The surface that the binder covered was mostly helical, with aromatic and aliphatic side chains lying among charged ones and short stretches of loop alongside. It belonged to a DUF86 domain-containing protein from Propionibacteriales, and the binder was an antibody Fv.

Target sequence: MRRPEYLYVHEMRAAAARIVDIVGASDLQEPERERDRVDALLWNYTVLGEAAASLSQEFREQHAGIVWRRPIGLRNRIVHGYWSIDTEILIVTAKNDLPGLLEQLDELLICLEQDP

Starting antibody: VH: EVQLVESGAEVKKPGASVKVSCKASGYTFTRYLIHWVRQAPGQRLEWMGWIIPNLGLTKYSQKFQDRVTITRDTSASTAYMELSSLRSEDTAIYYCAREPYYDDDDDNGSAASYLDYWGQGTLVTVSS VL: QSALTQPASVSGSPGQSITISCTGTSSNIGYHDYVSWFQQHPGKAPKLMLYDVSKRPSGVSSRFSGSKSGNTASLTISGLQAEDEADYYCSSKENIFTFVFGGGTKLTVL

Co-folded model of the target and the binder:
């Protein structure tokens, strides 16, 4: 009964929530000293972007109110070794952008559960 | 040219562990995933898992997750696969394979999902 | 049985076209366009022949083509040659990070 779209959007929501939680629990003021937490952020951003990329292009176009390319692009920079990604970019994204994304994903999950 | 060179054949007893290496050359090791796939004699290919060499992050197939460990040494451009608690049915050729860089900045944003270069394979024989 | 189903064998004569099927589910082949095909000659590592359903890597003959309809992907080899005799495997993305292979098809050129 579970559709691929539901599963992938659910993975996105879970990863985004985990990222917000990690950032909210600590300021990450000295990222080199909080290596485990930075690694957790990198992993969850990777999951977020991979789940977004796993959705069909048609589905993403149908829901263009979500800026799918941002989490996908961030995942690609992380996976491909562009360590120029400032930890502050990860933190700022979590504080400024992910709460809105979580709302959009929650609404989308409700819609997907109602689709027989 | 892109190459993946695996370590030599191994003979093991049941219950032992084996660690196969996969040395990459001809490309930037940290920019591509490495997968491990095995093939028992006369059998199909079985996907075992992958590693993101840059991060050390791994994903394993459900069948192997309790016994497989994939690691890497980025300074040596080498990935490793270790399989523990060996059984006779683990006799197989073990391949490493590279997943290419996928996403330039196109609108599709797809994750790469194909294996373009393969190692020569490492025969692991498990016999008592 | 594997998650992706292929016929155990197919055969054809030189010059003919043949098609090998690869059937999955609505969650892998039916949903994703991340289908690959591999050729494996005896004693050799697999070689990538097609990716993203229908794309050919550099150096692969245009005699190899691919398509997908519903939950079934297809590899078509036109102008069959003796060197095409091999085992052929499909693969697909299964989940966001996981892969699955088909059971393989032995192609015999008569």
């Amino acid at each position: 009964m579970r559709r691929p779209e539901y599963l992938y959007v659910h993975e996105m929501r879970a990863a985004a929530a985990r990222i917000v939680d990690i950032v909210g629990a600590s300021d990450l003021q000295e990222p080199e000293r909080e290596r485990d937490r930075v690694d957790a952020l990198l992993w969850n951003y990777t999951v977020l972007g991979e789940a977004a990329a796993s959705l069909s292009q048609e589905f993403r176009e149908q829901h263009a109110g979500i800026v799918w390319r941002r989490p996908i692009g961030l995942r690609n920079r992380i996976v491909h070794g562009y360590w120029s990604i400032d930890t502050e970019i990860l933190i700022v994204t979590a504080k400024n952008d992910l709460p809105g994304l979580l709302e959009q994903l929650d609404e989308l999950l409700i819609c997907l559960e109602q689709d027989p | 040219e892109v190459q993946l060179v695996e370590s030599g054949a191994e003979v093991k007893k049941p219950g032992a562990s084996v660690k196969v290496s996969c040395k990459a050359s001809g490309y930037t090791f940290t920019r591509y995933l490495i997968h491990w796939v095995r093939q028992a004699p006369g059998q199909r290919l079985e996907w075992m898992g992958w590693i993101i060499p840059n991060l050390g992050l791994t994903k394993y197939s459900q069948k192997f997750q309790d016994r497989v460990t994939i690691t890497r040494d980025t300074s040596a451009s080498t990935a490793y696969m270790e399989l523990s608690s060996l059984r006779s049915e683990d006799t197989a050729i073990y391949y490493c394979a590279r997943e290419p860089y996928y996403d330039d900045d196109d609108d599709n944003g797809s994750a790469a999902s194909y294996l373009d270069y393969w190692g020569q394979g490492t025969l692991v024989t498990v016999s008592s | 049985q594997s998650a992706l189903t292929q016929p155990a064998s197919v055969s054809g004569s030189p010059g003919q076209s043949i098609t090998i099927s690869c059937t999955g589910t609505s969650s892998n082949i039916g949903y994703h366009d991340y289908v690959s095909w591999f050729q494996q000659h005896p004693g050799k590592a697999p070689k990538l022949m097609l990716y993203d359903v229908s794309k050919r890597p550099s150096g692969v003959s245009s005699r190899f083509s691919g398509s997908k309809s519903g939950n079934t992907a297809s590899l078509t080899i036109s102008g069959l040659q003796a060197e095409d005799e091999a085992d052929y495997y499909c693969s697909s993305k299964e989940n966001i990070f996981t892969f699955v292979f088909g059971g393989g098809t032995k192609l015999t050129v008569l």

Antibody residues are marked HC (heavy chain) or LC (light chain) and numbered sequentially along each chain; unmarked residues are the target's. All structures and binding changes were computed, not measured. Each mutant was compared with its parent, the best design up to that point.

The first substitution was HC Leu57 to Phe, in CDR-H2, where the leucine rested against the target's helical Trp43. The predicted interaction benefited greatly, and this mutant became the parent. Phenylalanine kept Trp43 and also reached Leu42, so its broad ring probably covered this hydrophobic patch more fully.

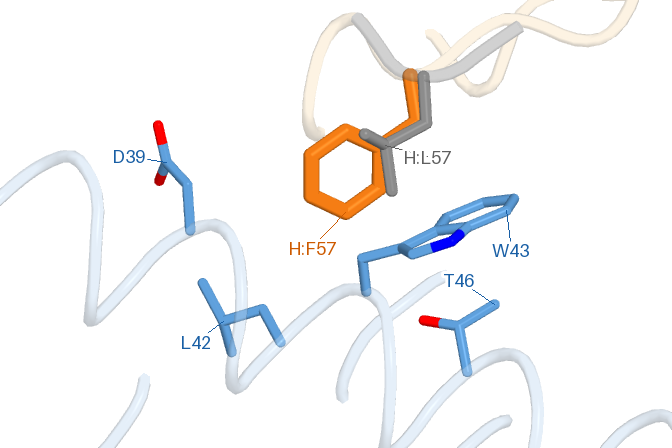
HC Leu57 (gray) to Phe (orange), with target Asp39, Leu42, Trp43 and Thr46 in blue. Throughout, dashed lines are the polar contacts of just the one model drawn; the discussion ignores those that don't recur across predictions.

HC Ala111 to Pro changed a CDR-H3 residue that only grazed Glu50, Ala53 and Arg75. Our model estimated that binding was essentially unchanged, and alanine stayed. Proline sat more firmly against Glu50 and Ala53, a reminder that closer contact need not bring a benefit.

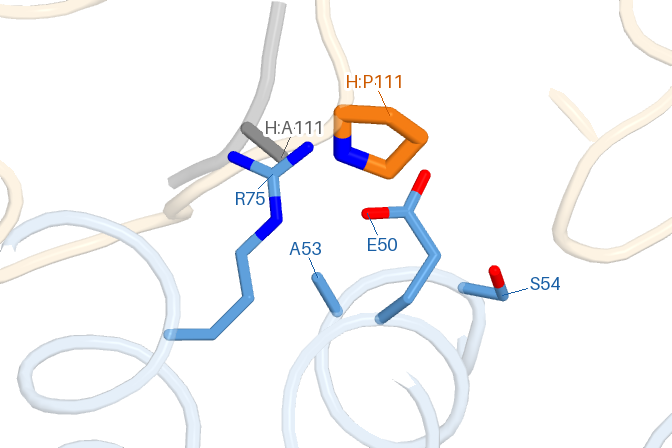
HC Ala111 to Pro, near target Glu50, Ala53 and Arg75.

The next mutant combined HC Leu55 to Tyr, LC His32 to Pro and LC Tyr34 to Phe. In the parent, the CDR-H2 leucine touched Ile78, while in CDR-L1 the histidine hydrogen-bonded to Tyr8 and the tyrosine to the Ala53 backbone. The prediction classed this mutant as strongly affinity-reducing, and it was dropped. HC Tyr55 added Leu42 and LC Phe34 met Ser54, but both hydrogen bonds vanished, as did one from HC Asn54 to the Ile78 backbone. LC Pro32 made no lasting contact. The lost polar bonds may have mattered, though no single substitution could be blamed.

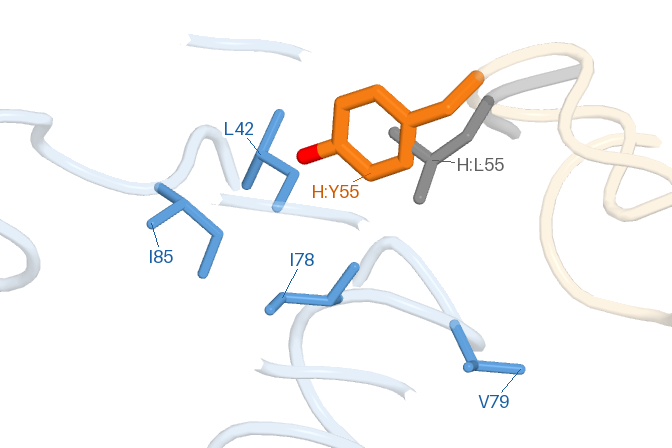
HC Leu55 to Tyr, near target Leu42, Ile78, Val79 and Ile85.

HC Phe57 to Gln replaced the ring lying on Leu42 and Trp43 with an amide. The outcome was a predicted loss of binding, so phenylalanine remained. Glutamine held Trp43 but not Leu42, and its polar tip presumably suited the greasy patch less well.

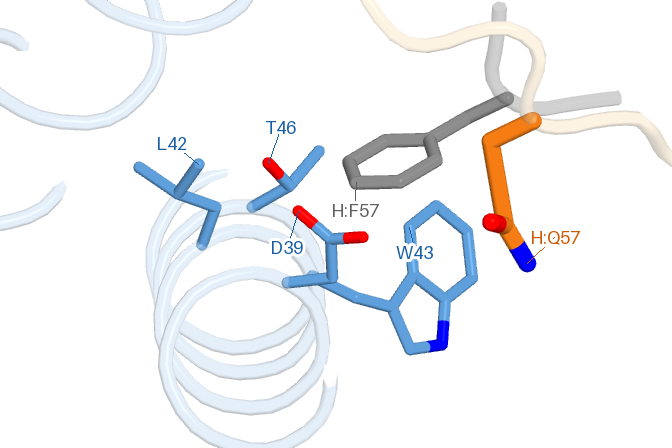
HC Phe57 to Gln, beside target Leu42 and Trp43.

HC Leu55 to Ile exchanged the side chain touching Ile78 for its isomer. Binding was expected to decrease relative to the parent, which was retained. Isoleucine still touched Ile78, so the contacts did not explain the loss; branching nearer the backbone may have fitted less comfortably.

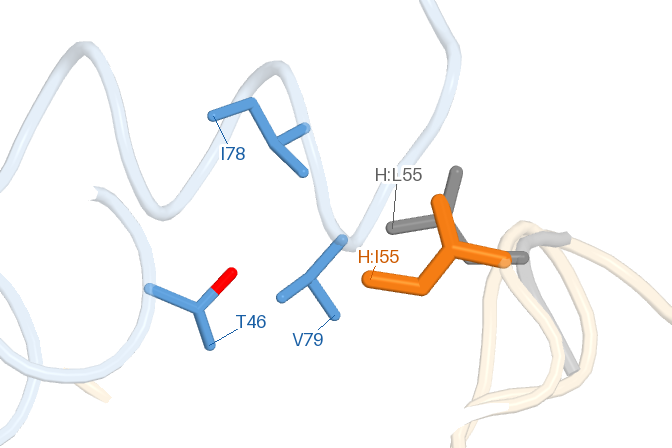
HC Leu55 to Ile, beside target Thr46, Ile78 and Val79.

HC Tyr101 to Pro altered a CDR-H3 residue that leaned on His80. With the parent as the baseline, it raised predicted affinity and was carried forward. Proline kept His80 and added Tyr82, while neighbouring HC Tyr102 now lay against Glu50 and Ala53 and hydrogen-bonded to Glu50. Proline restricts the backbone, so it may have held the loop in a shape that presented its neighbour to the helix.

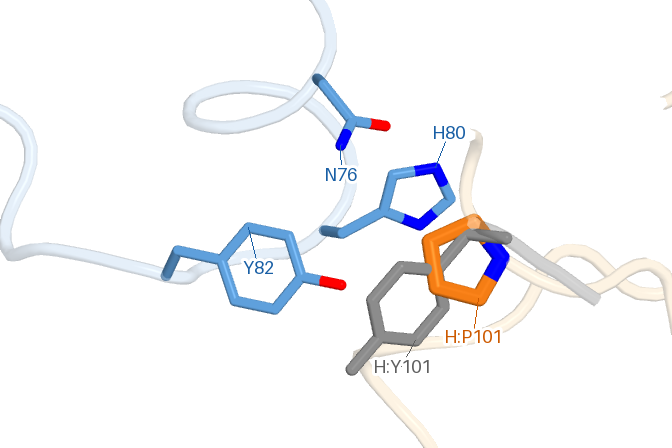
HC Tyr101 to Pro, near target Asn76, His80 and Tyr82.

HC Leu55 to Gly removed a side chain that, in this parent, touched Ile78 and Val79. The modelled interaction suffered badly, and leucine was kept. Glycine had no stable contact with the target, probably leaving these hydrophobic residues less covered and perhaps loosening the loop.

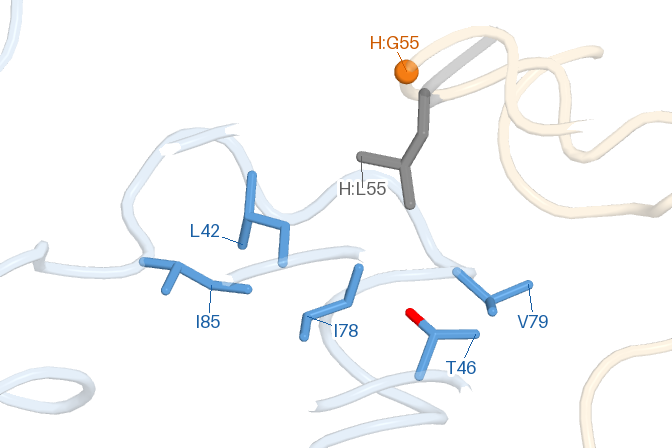
HC Leu55 to Gly, near target Ile78 and Val79.

LC Tyr34 to Phe, now on its own, removed the hydroxyl from the residue bonded to the Ala53 backbone. Our model estimated no real change in binding, and the parent stood. Phenylalanine merely brushed Ala53 and Ser54. The hydrogen bond therefore seemed dispensable, which pointed to the other substitutions as the source of the earlier triple mutant's loss.

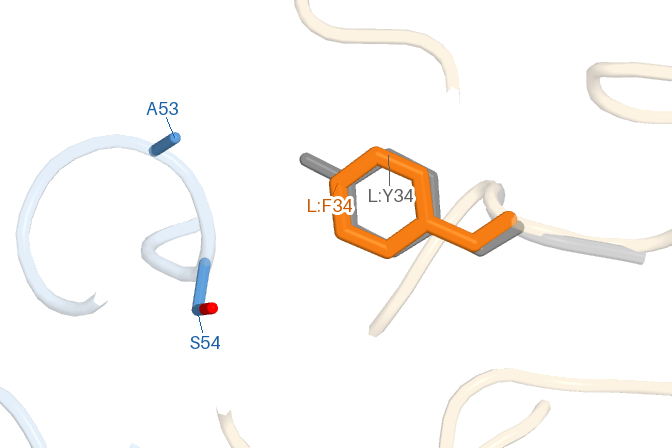
LC Tyr34 to Phe, beside target Ala53 and Ser54.

HC Phe57 to Ile put a branched aliphatic group where the ring met Leu42 and Trp43. This mutant was predicted to be strongly affinity-reducing and was set aside. Isoleucine, like leucine and glutamine, reached only Trp43. Hydrophobicity alone was apparently insufficient without the ring's reach and flat shape.

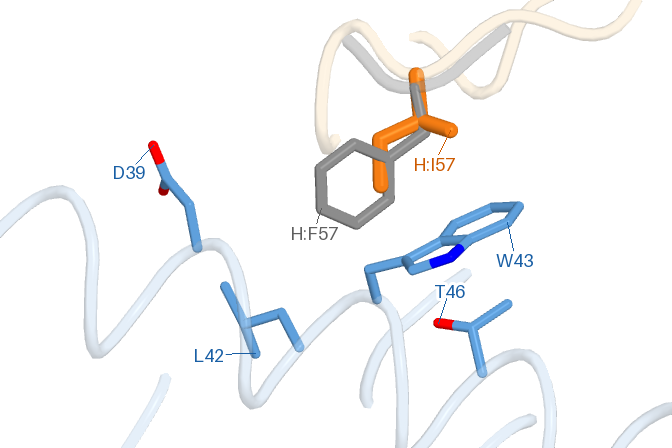
HC Phe57 to Ile, beside target Leu42 and Trp43.

HC Asp105 to Ser, LC Tyr34 to Gln and LC Ile96 to Leu came together. The CDR-H3 aspartate had no persistent contact, the tyrosine bonded to the Ala53 backbone, and the CDR-L3 isoleucine touched Tyr8 and Ala51. The outcome was a predicted gain in binding, and all three entered the parent. LC Leu96 extended its contacts to Glu11 and Glu50, and LC Lys93 settled against Ser54, whereas LC Gln34 only skimmed Ala53 and HC Ser105 stayed free of the target. A better fit of leucine was plausible, but so was a benefit from removing negative charge near an acidic surface; the effects were not separated.

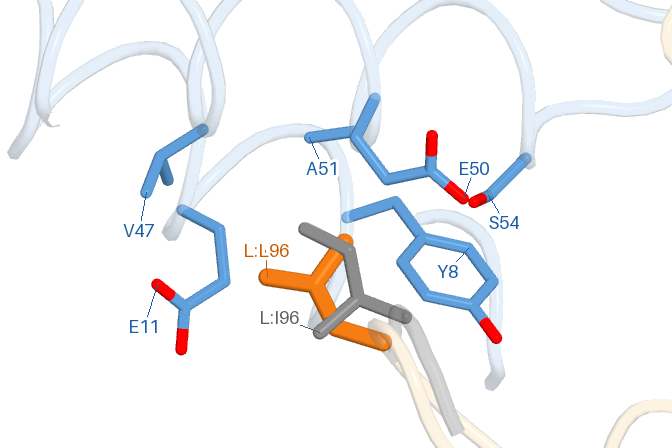
LC Ile96 to Leu, among target Tyr8, Glu11, Glu50 and Ala51.

Another mutant joined HC Ile52 to Tyr, HC Tyr102 to Phe and LC Phe97 to Leu. The CDR-H2 isoleucine touched Val79; the tyrosine bonded to Glu50 and lay against Ala53 and Arg75; and the CDR-L3 phenylalanine covered Trp43, Thr46, Val47 and Glu50. Binding was expected to fall far below that of the parent, which was kept. The model could not place this antibody reliably, so its contacts could not be read. Crowding at Val79, loss of the Glu50 bond and reduced coverage of the helix were all possible causes.

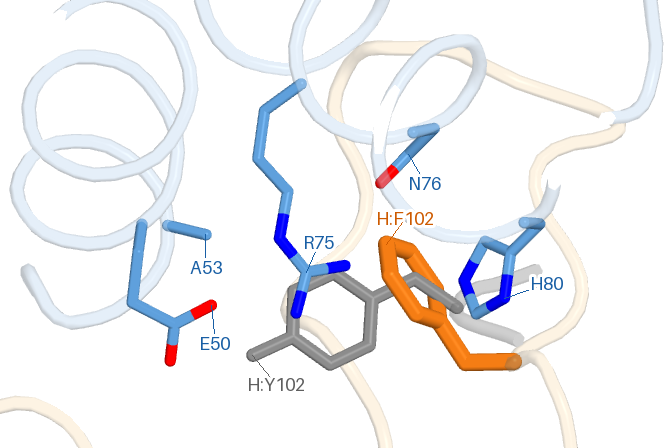
HC Tyr102 to Phe, near target Glu50, Ala53 and Arg75.

HC Phe57 to Leu restored the starting residue where the ring now touched Asp39, Leu42 and Trp43. Against the parent, this lowered predicted affinity and was not adopted. Leucine again held only Trp43, and a new hydrogen bond from HC Asn108 to target Gln57 evidently did not compensate. The ring's advantage thus appeared to persist in the altered background.

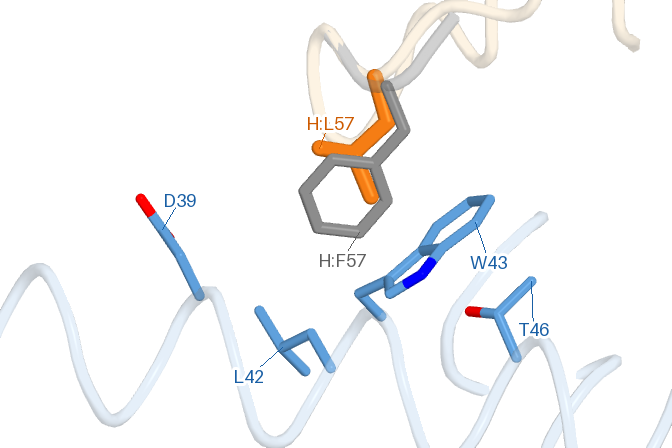
HC Phe57 to Leu, beside target Asp39, Leu42 and Trp43.

HC Leu55 to Ile was then combined with HC Tyr102 to Gly and LC Tyr31 to Arg. The leucine touched Ile78, and HC Tyr102 engaged Glu50, Ala53 and Arg75. LC Tyr31, in CDR-L1, nestled among target Pro4, Glu5, Tyr8, Leu55 and Ser56, bonding to the Ser56 backbone. The predicted interaction suffered severely, leaving the parent in place. LC Arg31 kept only Pro4 and Tyr8, and both new HC residues made just glancing contact. Losing the aromatic rings probably hurt, although the isoleucine had already been unfavorable alone.

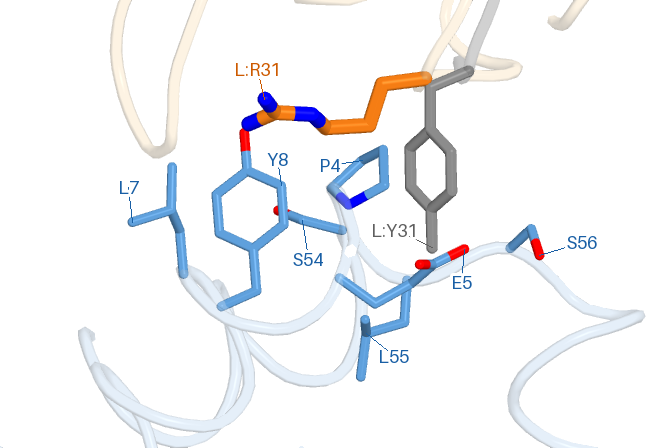
LC Tyr31 to Arg, among target Pro4, Glu5, Tyr8, Leu55 and Ser56.

HC Arg31 to Gln changed a CDR-H1 residue that rested on Tyr82 and bonded through its backbone to His80. Our model estimated that binding stayed about level, and arginine remained. Glutamine preserved both interactions, suggesting that neither needed the positive charge.

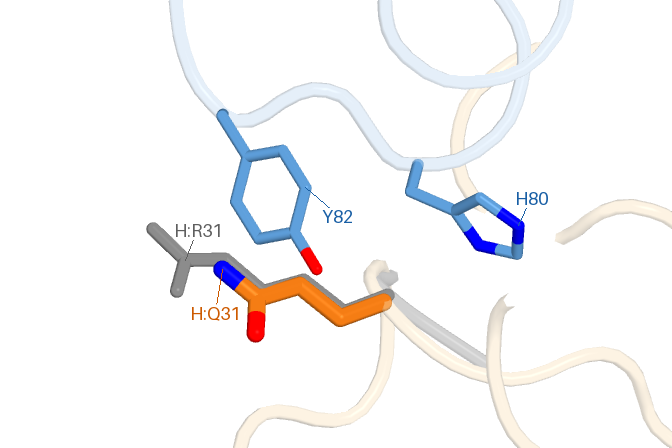
HC Arg31 to Gln, beside target His80 and Tyr82.

HC Thr30 to Ser trimmed a methyl group from a CDR-H1 residue on the fringe of Val79 and His80. The prediction classed it as affinity-neutral, and threonine stayed. Serine lightly touched only Val79, consistent with a peripheral position that contributed little.

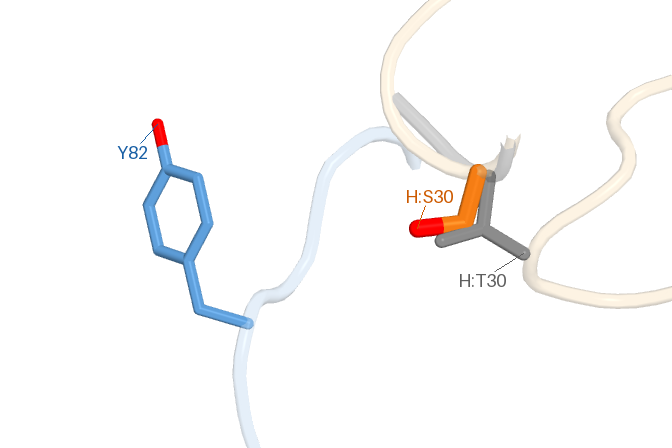
HC Thr30 to Ser, near target Tyr82.

The best design overall carried HC Leu57 to Phe, HC Tyr101 to Pro, HC Asp105 to Ser, LC Tyr34 to Gln and LC Ile96 to Leu. It was predicted to bind far better than the starting antibody, with a confidently modelled interface.

Final antibody: VH: EVQLVESGAEVKKPGASVKVSCKASGYTFTRYLIHWVRQAPGQRLEWMGWIIPNLGFTKYSQKFQDRVTITRDTSASTAYMELSSLRSEDTAIYYCAREPPYDDSDDNGSAASYLDYWGQGTLVTVSS VL: QSALTQPASVSGSPGQSITISCTGTSSNIGYHDQVSWFQQHPGKAPKLMLYDVSKRPSGVSSRFSGSKSGNTASLTISGLQAEDEADYYCSSKENLFTFVFGGGTKLTVL

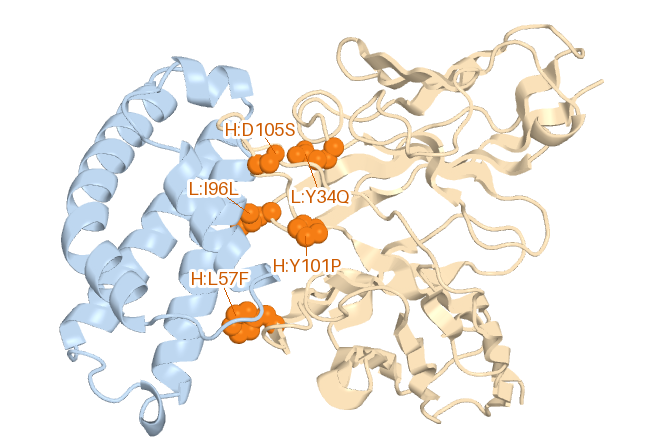
The final complex, with the target pale blue, the antibody pale orange and side chains that differ from the start as orange spheres.

Against this target, the predictions most clearly favored well-shaped hydrophobic side chains: phenylalanine at HC 57 spanning Leu42 and Trp43, and leucine at HC 55 on Ile78. They also favored proline at HC 101, with HC Tyr102 alongside bonding to Glu50. In the light chain, the favored interface placed LC Tyr31 and LC His32 around Tyr8, LC Leu96 and LC Phe97 along the helical surface, and LC Lys93 in a salt bridge with Glu50. Support for those light-chain residues and for HC Tyr102 came only from contacts or combined substitutions.

The substitutions tried singly at HC 30, HC 31, HC 111 and LC 34 made little difference. The predictions argued against aliphatic or polar replacements at HC 57, against isoleucine or glycine at HC 55, and against combinations that stripped rings or hydrogen-bonding groups from around Tyr8 and Glu50.